# Reshaping a minibinder for a DUF3055 domain-containing protein

Here is our target, a DUF3055 domain-containing protein: MEIFEKLYDEQEKVKVRFTGFTTEQTRYDFGIVYTNMFFGKPLVVCMQTGRSALLDPKDLEDSEYLKSAFKITDEKQAEDLIEFFHSAIQGVPYEPQYE

And here is our starting minibinder, 84 residues long: SRFERIIKILKREAKSNQGELGQLRLMHAMKMKVKALLKAADKMPKKEVIKYLKELLDIAKGMKVSHIEDLIDFIERAIKKVSQ

Backbone model:
Amino acid sequence: MEIFEKLYDEQEKVKVRFTGFTTEQTRYDFGIVYTNMFFGKPLVVCMQTGRSALLDPKDLEDSEYLKSAFKITDEKQAEDLIEFFHSAIQGVPYEPQYE
Amino acid sequence: SRFERIIKILKREAKSNQGELGQLRLMHAMKMKVKALLKAADKMPKKEVIKYLKELLDIAKGMKVSHIEDLIDFIERAIKKVSQ
């Protein structure tokens, strides 16, 4: 009799990009996990707050999503992040794998 | 069955207030169970596999995590594949 019911148990070798930059008043530190776990969308973690979100190229067209995901209220900061993320967010190609 | 127990767990977890990362983990867990159902399709009646896939689809349609439409599409494609 199993005591535990496993929901998933996977291993994945992935690229992780740790990157940070500063503006005049603010510091941003991000970990970007280029995983296949989420249909090819990288998992982005703010290292300062622990907030996380999936970001794909379409998400970068939605500044309100980015502001909400990372609790950013200043429009210039949001613009800076969008420009930064354009260079860093490259979706992992996802192909459905039906075993 | 084992799938019935797993689906009950996933349904309960989907209703809990887990935050965004918790819901992302659940979305992945559901993706893996869809793959397990497809692998089991040769060992179960197709109607039963489709029944479980539709239960997972109903759970996914009730979730409010970002990008849930990717999981919904994945399940719908799985149902089509089993139905062929």
């Amino acid at each position: 009799m199993e005591i535990f019911e496993k929901l998933y148990d996977e291993q994945e070798k992935v690229k992780v990009r740790f990157t940070g930059f500063t503006t005049e008043q603010t510091r941003y530190d991000f970990g970007i996990v280029y995983t296949n776990m989420f249909f090819g969308k990288p998992l982005v973690v703010c290292m300062q707050t622990g907030r996380s979100a999936l970001l794909d190229p379409k998400d970068l067209e939605d500044s309100e999503y980015l502001k909400s995901a990372f609790k950013i209220t200043d429009e210039k900061q949001a613009e800076d992040l969008i420009e930064f993320f354009h260079s860093a967010i490259q979706g992992v190609p996802y192909e459905p794998q039906y075993e | 069955s084992r799938f019935e127990r797993i689906i009950k767990i996933l349904k309960r977890e989907a209703k809990s207030n887990q935050g965004e990362l918790g819901q992302l983990r659940l979305m992945h867990a559901m993706k893996m169970k869809v793959k397990a159902l497809l692998k089991a399709a040769d060992k179960m009646p197709k109607k039963e596999v489709i029944k479980y896939l539709k239960e997972l689809l109903d759970i996914a349609k009730g979730m409010k995590v970002s990008h849930i439409e990717d999981l919904i599409d994945f399940i719908e494609r799985a149902i089509k594949k089993v139905s062929q």

The target site is mostly loops. It offers hydrophobic side chains such as Leu7, Phe38 and Phe39, several tyrosines, and a scattering of charges, largely acidic.

Every structure and binding outcome I describe is a computed prediction, with nothing measured. Each step applies one or two swaps to the best design so far, which I call the baseline.

## E55Q

I'd call E55Q a big winner for predicted binding, and it becomes the baseline. The starting binder has no reliable placement on the target, and this one does. Yet Gln55, on binder helix 3, makes no lasting target contact. Removing a negative charge may ease the approach to an acidic site, but the contacts don't explain the gain.

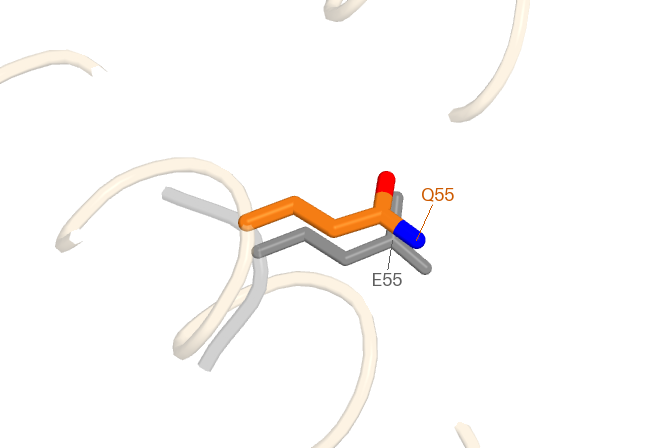
E55Q, with the old side chain gray and the new one orange; target residues, blue in these close-ups, are too distant to appear here. Only one of the repeated predictions is pictured each time, with dashes for its possible hydrogen bonds; the text follows the consensus of the predictions, so the two can differ.

## L24I/R77Q

What L24I/R77Q does to predicted binding is reduce it sharply, so we keep the baseline. There, binder Leu24 on helix 2 rests against target Phe38 and Leu54, while Arg77 on helix 4 lies against target Tyr98. The variant no longer docks convincingly, and this step alone cannot divide the blame.

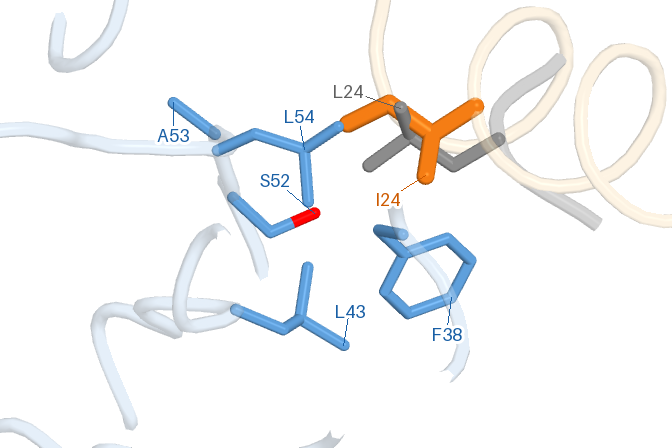
L24I beside target Phe38, Leu43 and Leu54.

## R25Y

Basically, R25Y pushes predicted binding downward. Arg25 on binder helix 2 only grazes target Tyr8, so there seems little to lose, yet tyrosine leaves the placement uncertain. Perhaps a rigid ring fits poorly where a flexible chain can adapt.

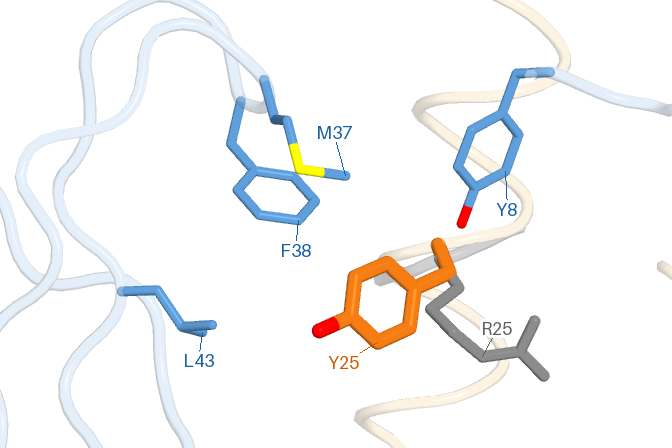
R25Y near target Tyr8, Met37, Phe38 and Leu43.

## S66R

The binder bearing S66R is predicted to perform like the baseline. Ser66, in a binder loop, touches target Tyr65. Arginine keeps that contact and adds salt bridges to target Asp59 and Asp62. The chemistry looks attractive, but it brings no clear benefit here, and serine stays.

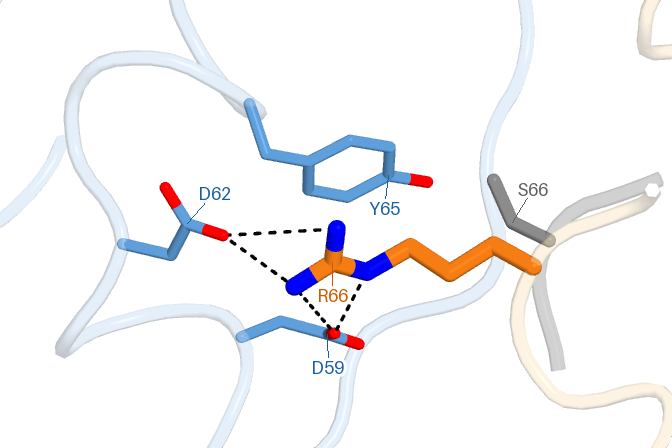
S66R with target Asp59, Asp62 and Tyr65.

## K31R

I'd call K31R a heavy loser for modelled binding. Lys31 on binder helix 2 hydrogen-bonds to the backbone of target Asn36 and leans on Phe39. Arginine preserves the charge, yet no dependable complex emerges. Its broad, flat tip may not fit where lysine's small amine does.

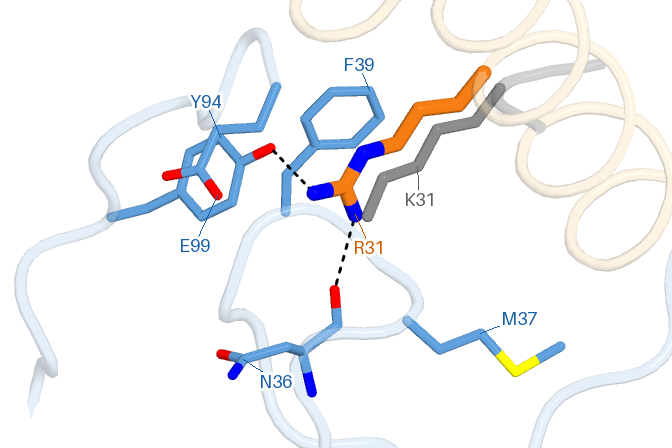
K31R near target Asn36, Met37 and Phe39.

## L24I

What L24I alone does to expected binding is reduce it, and the docking becomes doubtful. Isoleucine branches closer to the backbone than leucine, which may spoil the fit against target Phe38 and Leu54. The loss is smaller than with L24I/R77Q, suggesting that R77Q adds harm in that pair.

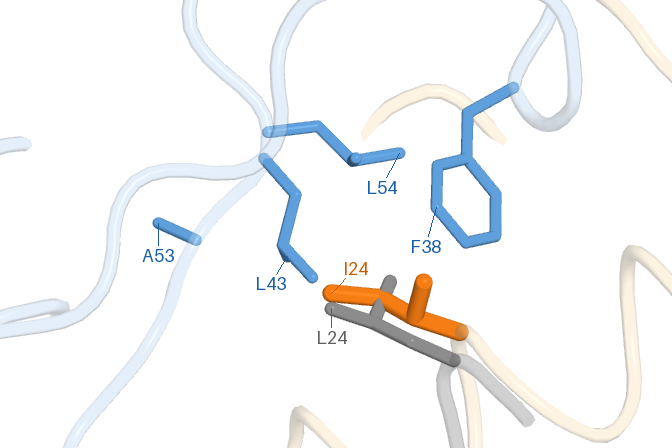
L24I among target Phe38, Leu43, Ala53 and Leu54.

## F74L

Basically, F74L sends predicted binding far downward. Phe74 on binder helix 4 touches two target aromatics, Phe39 and Tyr98. With leucine, the binder finds no settled position. I infer that a smaller hydrophobic group cannot span those partners as a ring can.

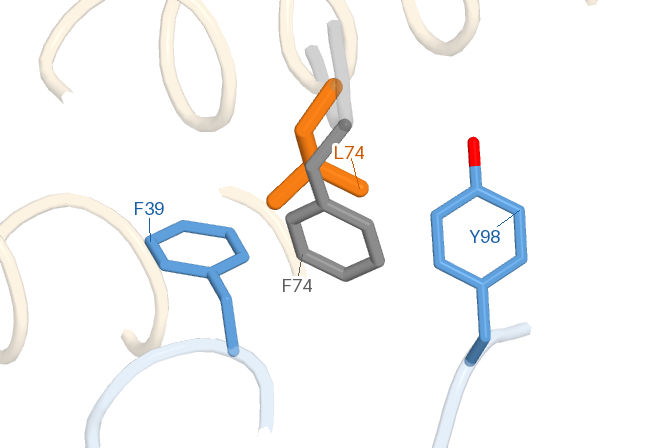
F74L with target Phe39 and Tyr98.

## K31S

The binder bearing K31S falls far below the baseline in predicted binding, and its placement is unreliable. Serine is probably too short to reach the backbone of target Asn36 or to cover Phe39 as lysine does.

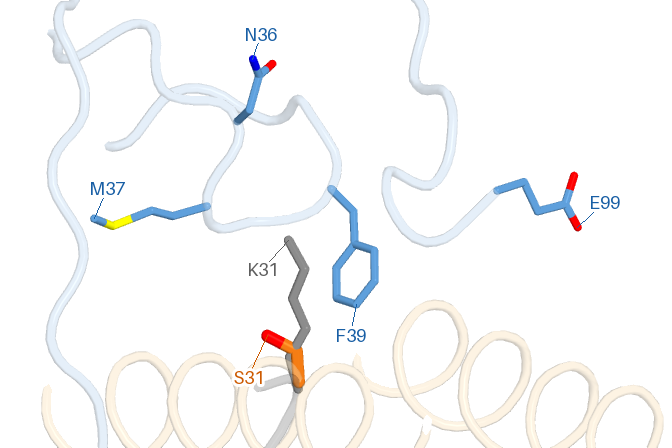
K31S near target Asn36, Met37, Phe39 and Glu99.

## D70K/D73F

I'd call D70K/D73F a major loss for computed binding, with no trustworthy docking. On the baseline's helix 4, Asp70 forms a salt bridge with target Lys41 and touches Phe39 and Pro96, while binder Asp73 hydrogen-bonds to target Tyr98. Lysine would face a like charge, and phenylalanine cannot make that hydrogen bond. Either could be responsible.

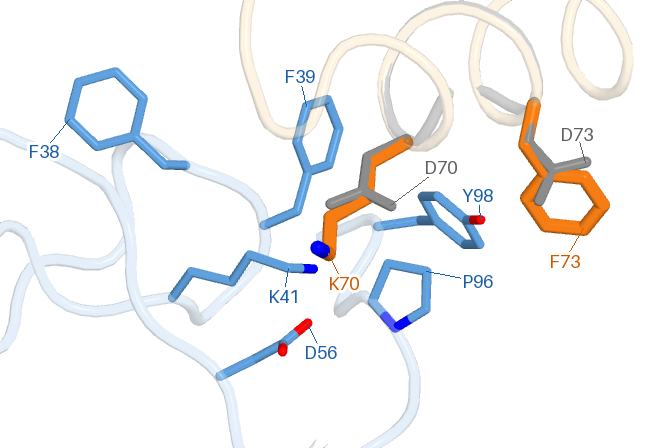
D70K/D73F laid onto the baseline's pose, near target Phe39, Lys41, Pro96 and Tyr98.

## K31F

What K31F does to predicted binding is weaken it. The ring gives up lysine's contacts with target Asn36 and Phe39 for Tyr98, and the binder shifts. Binder Leu21 gains target Phe38 and Leu43, but Leu24 leaves target Leu54, and binder His28 loses its hydrogen bond to the target's Met37 backbone. Taken with arginine and serine, this suggests that lysine's reach and small polar tip both matter.

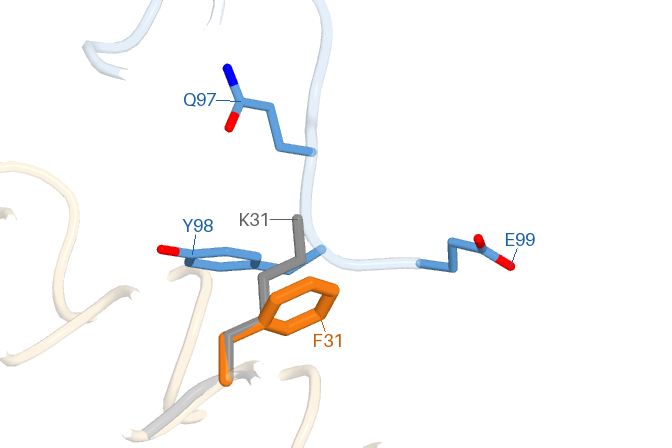
K31F, with the old binder laid onto the new pose, near target Gln97, Tyr98 and Glu99.

## L24F

Basically, L24F drives modelled binding steeply downward, leaving no convincing complex. Phenylalanine may be too bulky for leucine's place against target Phe38 and Leu54. Since isoleucine also loses, shape seems to count here as well as hydrophobicity.

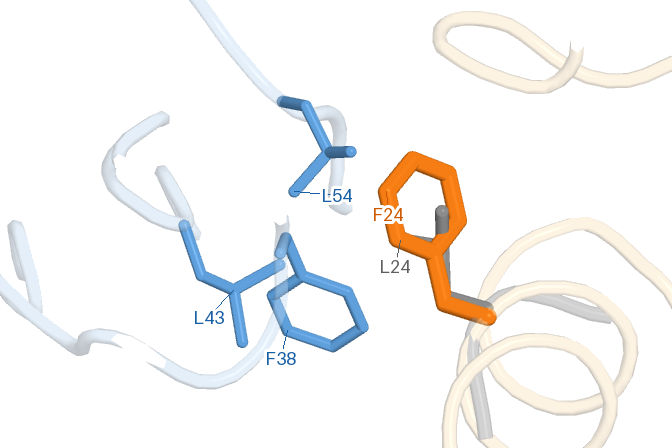
L24F laid onto the baseline's pose, beside target Phe38, Leu43 and Leu54.

## R2V/D73S

The binder bearing R2V/D73S is predicted to underperform the baseline badly, and its position is unresolved. Valine cannot keep the salt bridge from Arg2, on binder helix 1, to target Glu5. Serine may fall short of target Tyr98, which Asp73 reaches. We can't separate the two effects.

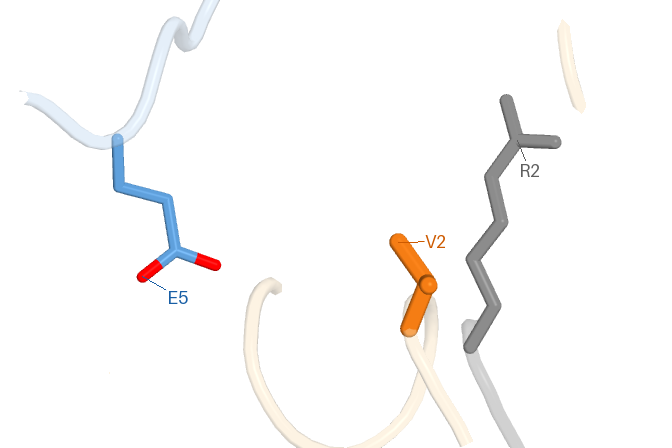
R2V beside target Glu5.

## R25M/R77W

I'd call R25M/R77W a winner for predicted binding, and both swaps join the baseline. Where binder Arg25 merely brushes target Tyr8, Met25 nestles against Tyr8, Met37 and Phe38, a plausible home for a flexible, nonpolar chain. Binder Trp77 takes over arginine's contact with target Tyr98.

Elsewhere, binder Ile9, Leu21 and His28 pick up target Glu5, Leu43 and Glu10, respectively, while the losses include binder Asp73's hydrogen bond to Tyr98. Neither swap is tested alone, so the credit goes to the pair.

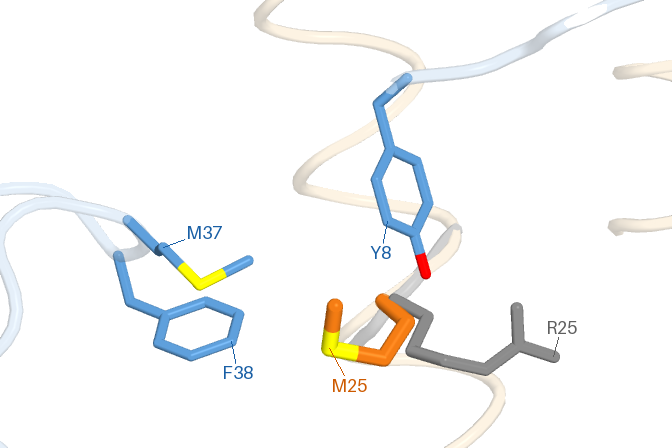
R25M with target Tyr8, Met37 and Phe38.

## K33Y

What K33Y does to computed binding is lower it. Tyrosine, here on binder helix 2, still touches target Leu7 but drops lysine's hydrogen bond to the target's Lys6 backbone. Binder His28 also stops resting against target Glu10. The lysine probably helps hold this target loop in place.

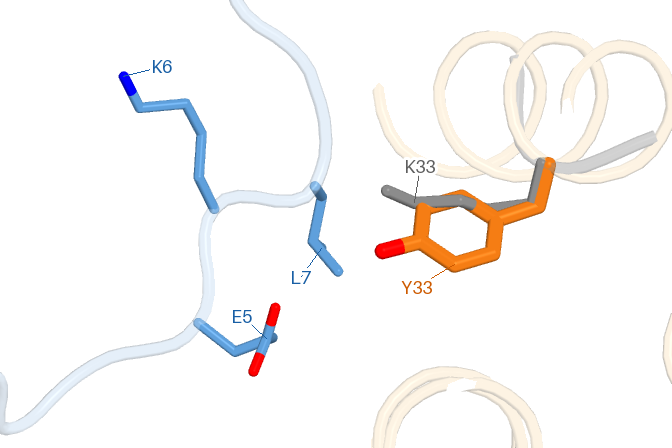
K33Y beside target Glu5, Lys6 and Leu7.

## S66R on the current baseline

Basically, S66R now pushes predicted binding upward, and we carry it forward. Arginine again keeps serine's contact with target Tyr65 and bridges to Asp59 and Asp62. This time it also lies against Asp59, and binder His67 reaches target Asp56. Perhaps R25M/R77W seats the loop more favorably. A swap's value can depend on the design around it.

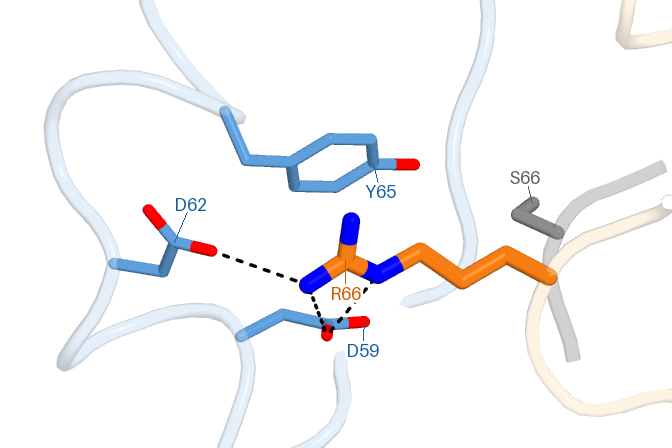
S66R near target Asp59, Asp62 and Tyr65.

## H28Y

The binder bearing H28Y is expected to bind about as well as the baseline, so histidine stays. Tyrosine keeps the packing from binder helix 2 against target Tyr8, Glu10 and Met37, but loses the hydrogen bonds to Glu10 and the Met37 backbone. That suggests the ring's packing matters more than those bonds.

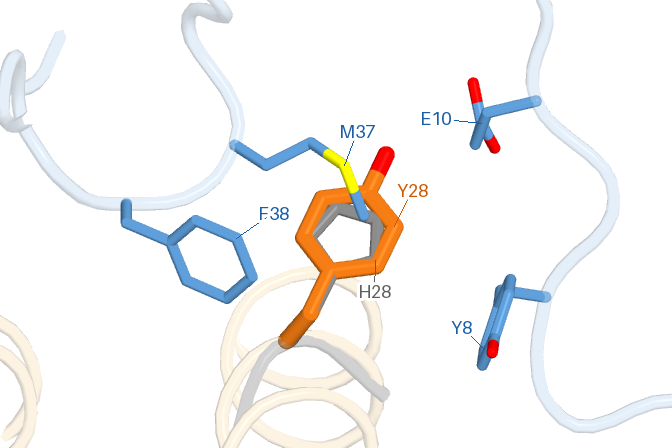
H28Y among target Tyr8, Glu10, Met37 and Phe38.

## H28Y/F74Y

I'd call H28Y/F74Y neutral for predicted binding, and the baseline stands. Binder Tyr28 behaves as before, and Tyr74 keeps phenylalanine's contacts with target Phe39 and Tyr98. Since H28Y alone is neutral, the extra hydroxyl at 74 appears tolerated, consistent with that position needing a ring.

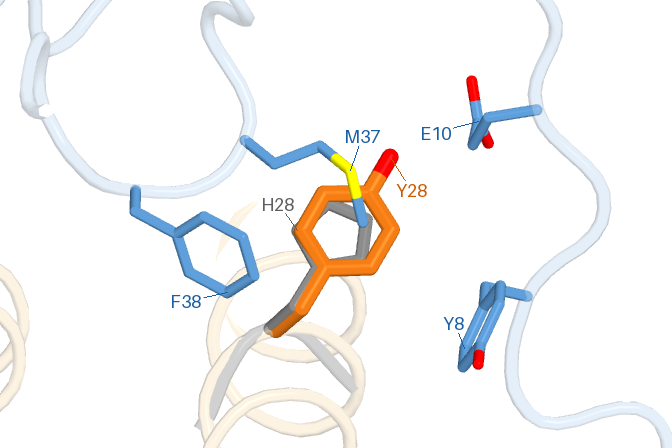
H28Y, from the paired swap, with target Tyr8, Glu10, Met37 and Phe38.

## L71F

What L71F does to modelled binding is cut it severely. Both side chains, on binder helix 4, touch target Phe39, and the only contact lost is between binder His67 and target Asp56. Crowding is possible, but the contacts don't account for so large a drop.

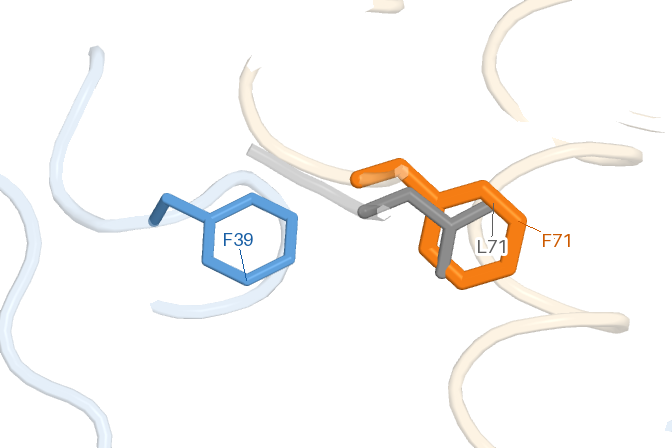
L71F beside target Phe39.

## L21Y/L24I

Basically, L21Y/L24I moves predicted binding downward. Binder Leu21 sits against target Leu43, whereas Tyr21 only skims Leu43 and Ser52. Binder Ile24 keeps leucine's partners and adds target Leu43 and Ala53. Farther away, binder Leu10 leaves target Leu7, and binder Lys33 loses its hydrogen bond to that residue's backbone. Gains on one side may cost grip on the other, though I can't assign that to either swap.

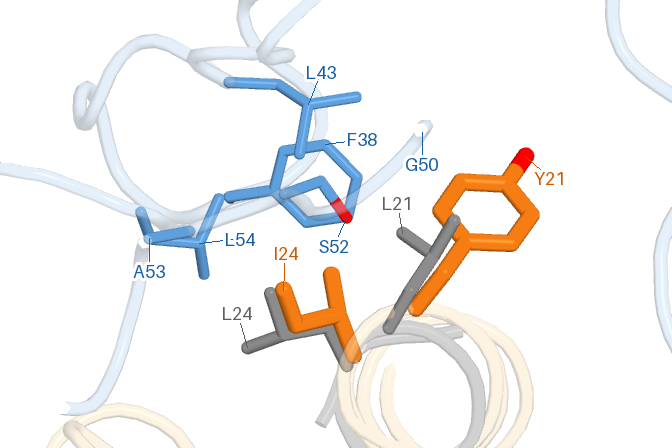
L21Y/L24I near target Phe38, Leu43, Ser52, Ala53 and Leu54.

## The resulting design

Our best design carries R25M/E55Q/S66R/R77W. It is predicted to bind far better than the start, with a confidently modelled interface.

Here is its sequence: SRFERIIKILKREAKSNQGELGQLMLMHAMKMKVKALLKAADKMPKKEVIKYLKQLLDIAKGMKVRHIEDLIDFIEWAIKKVSQ

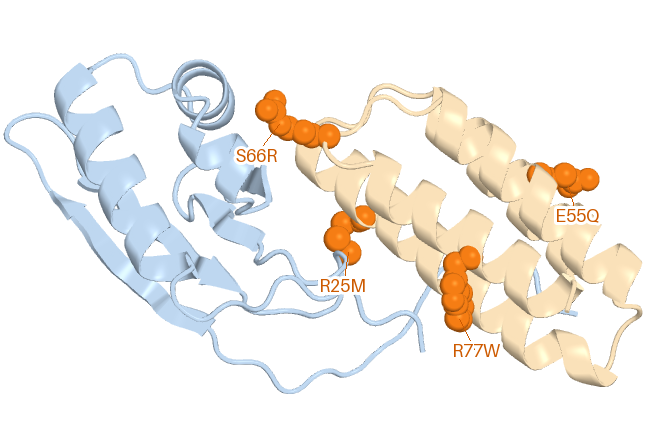
The whole final complex, target pale blue and binder pale orange, with the side chains changed by R25M/E55Q/S66R/R77W as orange spheres.

## What this target wants

The predictions favor a closely fitted hydrophobic center. On binder helix 2, that means Leu21 and Leu24 against target Leu43, Phe38 and Leu54, and a ring at 28, either histidine or tyrosine. On helix 4, it means Leu71 and an aromatic at 74 against target Phe39. Flexible Met25 and aromatic Trp77 on the binder are favored as a pair.

Around that center, they favor binder Lys31 and Lys33 for reaching the target's backbone, and Arg66 facing target Asp59 and Asp62 once Met25 and Trp77 are present. Binder Arg2 and Asp70 meet opposite charges and look worth keeping, although both are changed only in paired swaps. Away from the interface, neutral glutamine at 55 is strongly preferred to glutamate.

The predictions argue against rings at binder positions 24, 25, 31, 33 and 71, and against shortening Lys31 or removing the ring at 74. Even mild-looking swaps such as L24I and K31R are expected to cost binding, so this target seems to ask for a particular shape as well as suitable chemistry.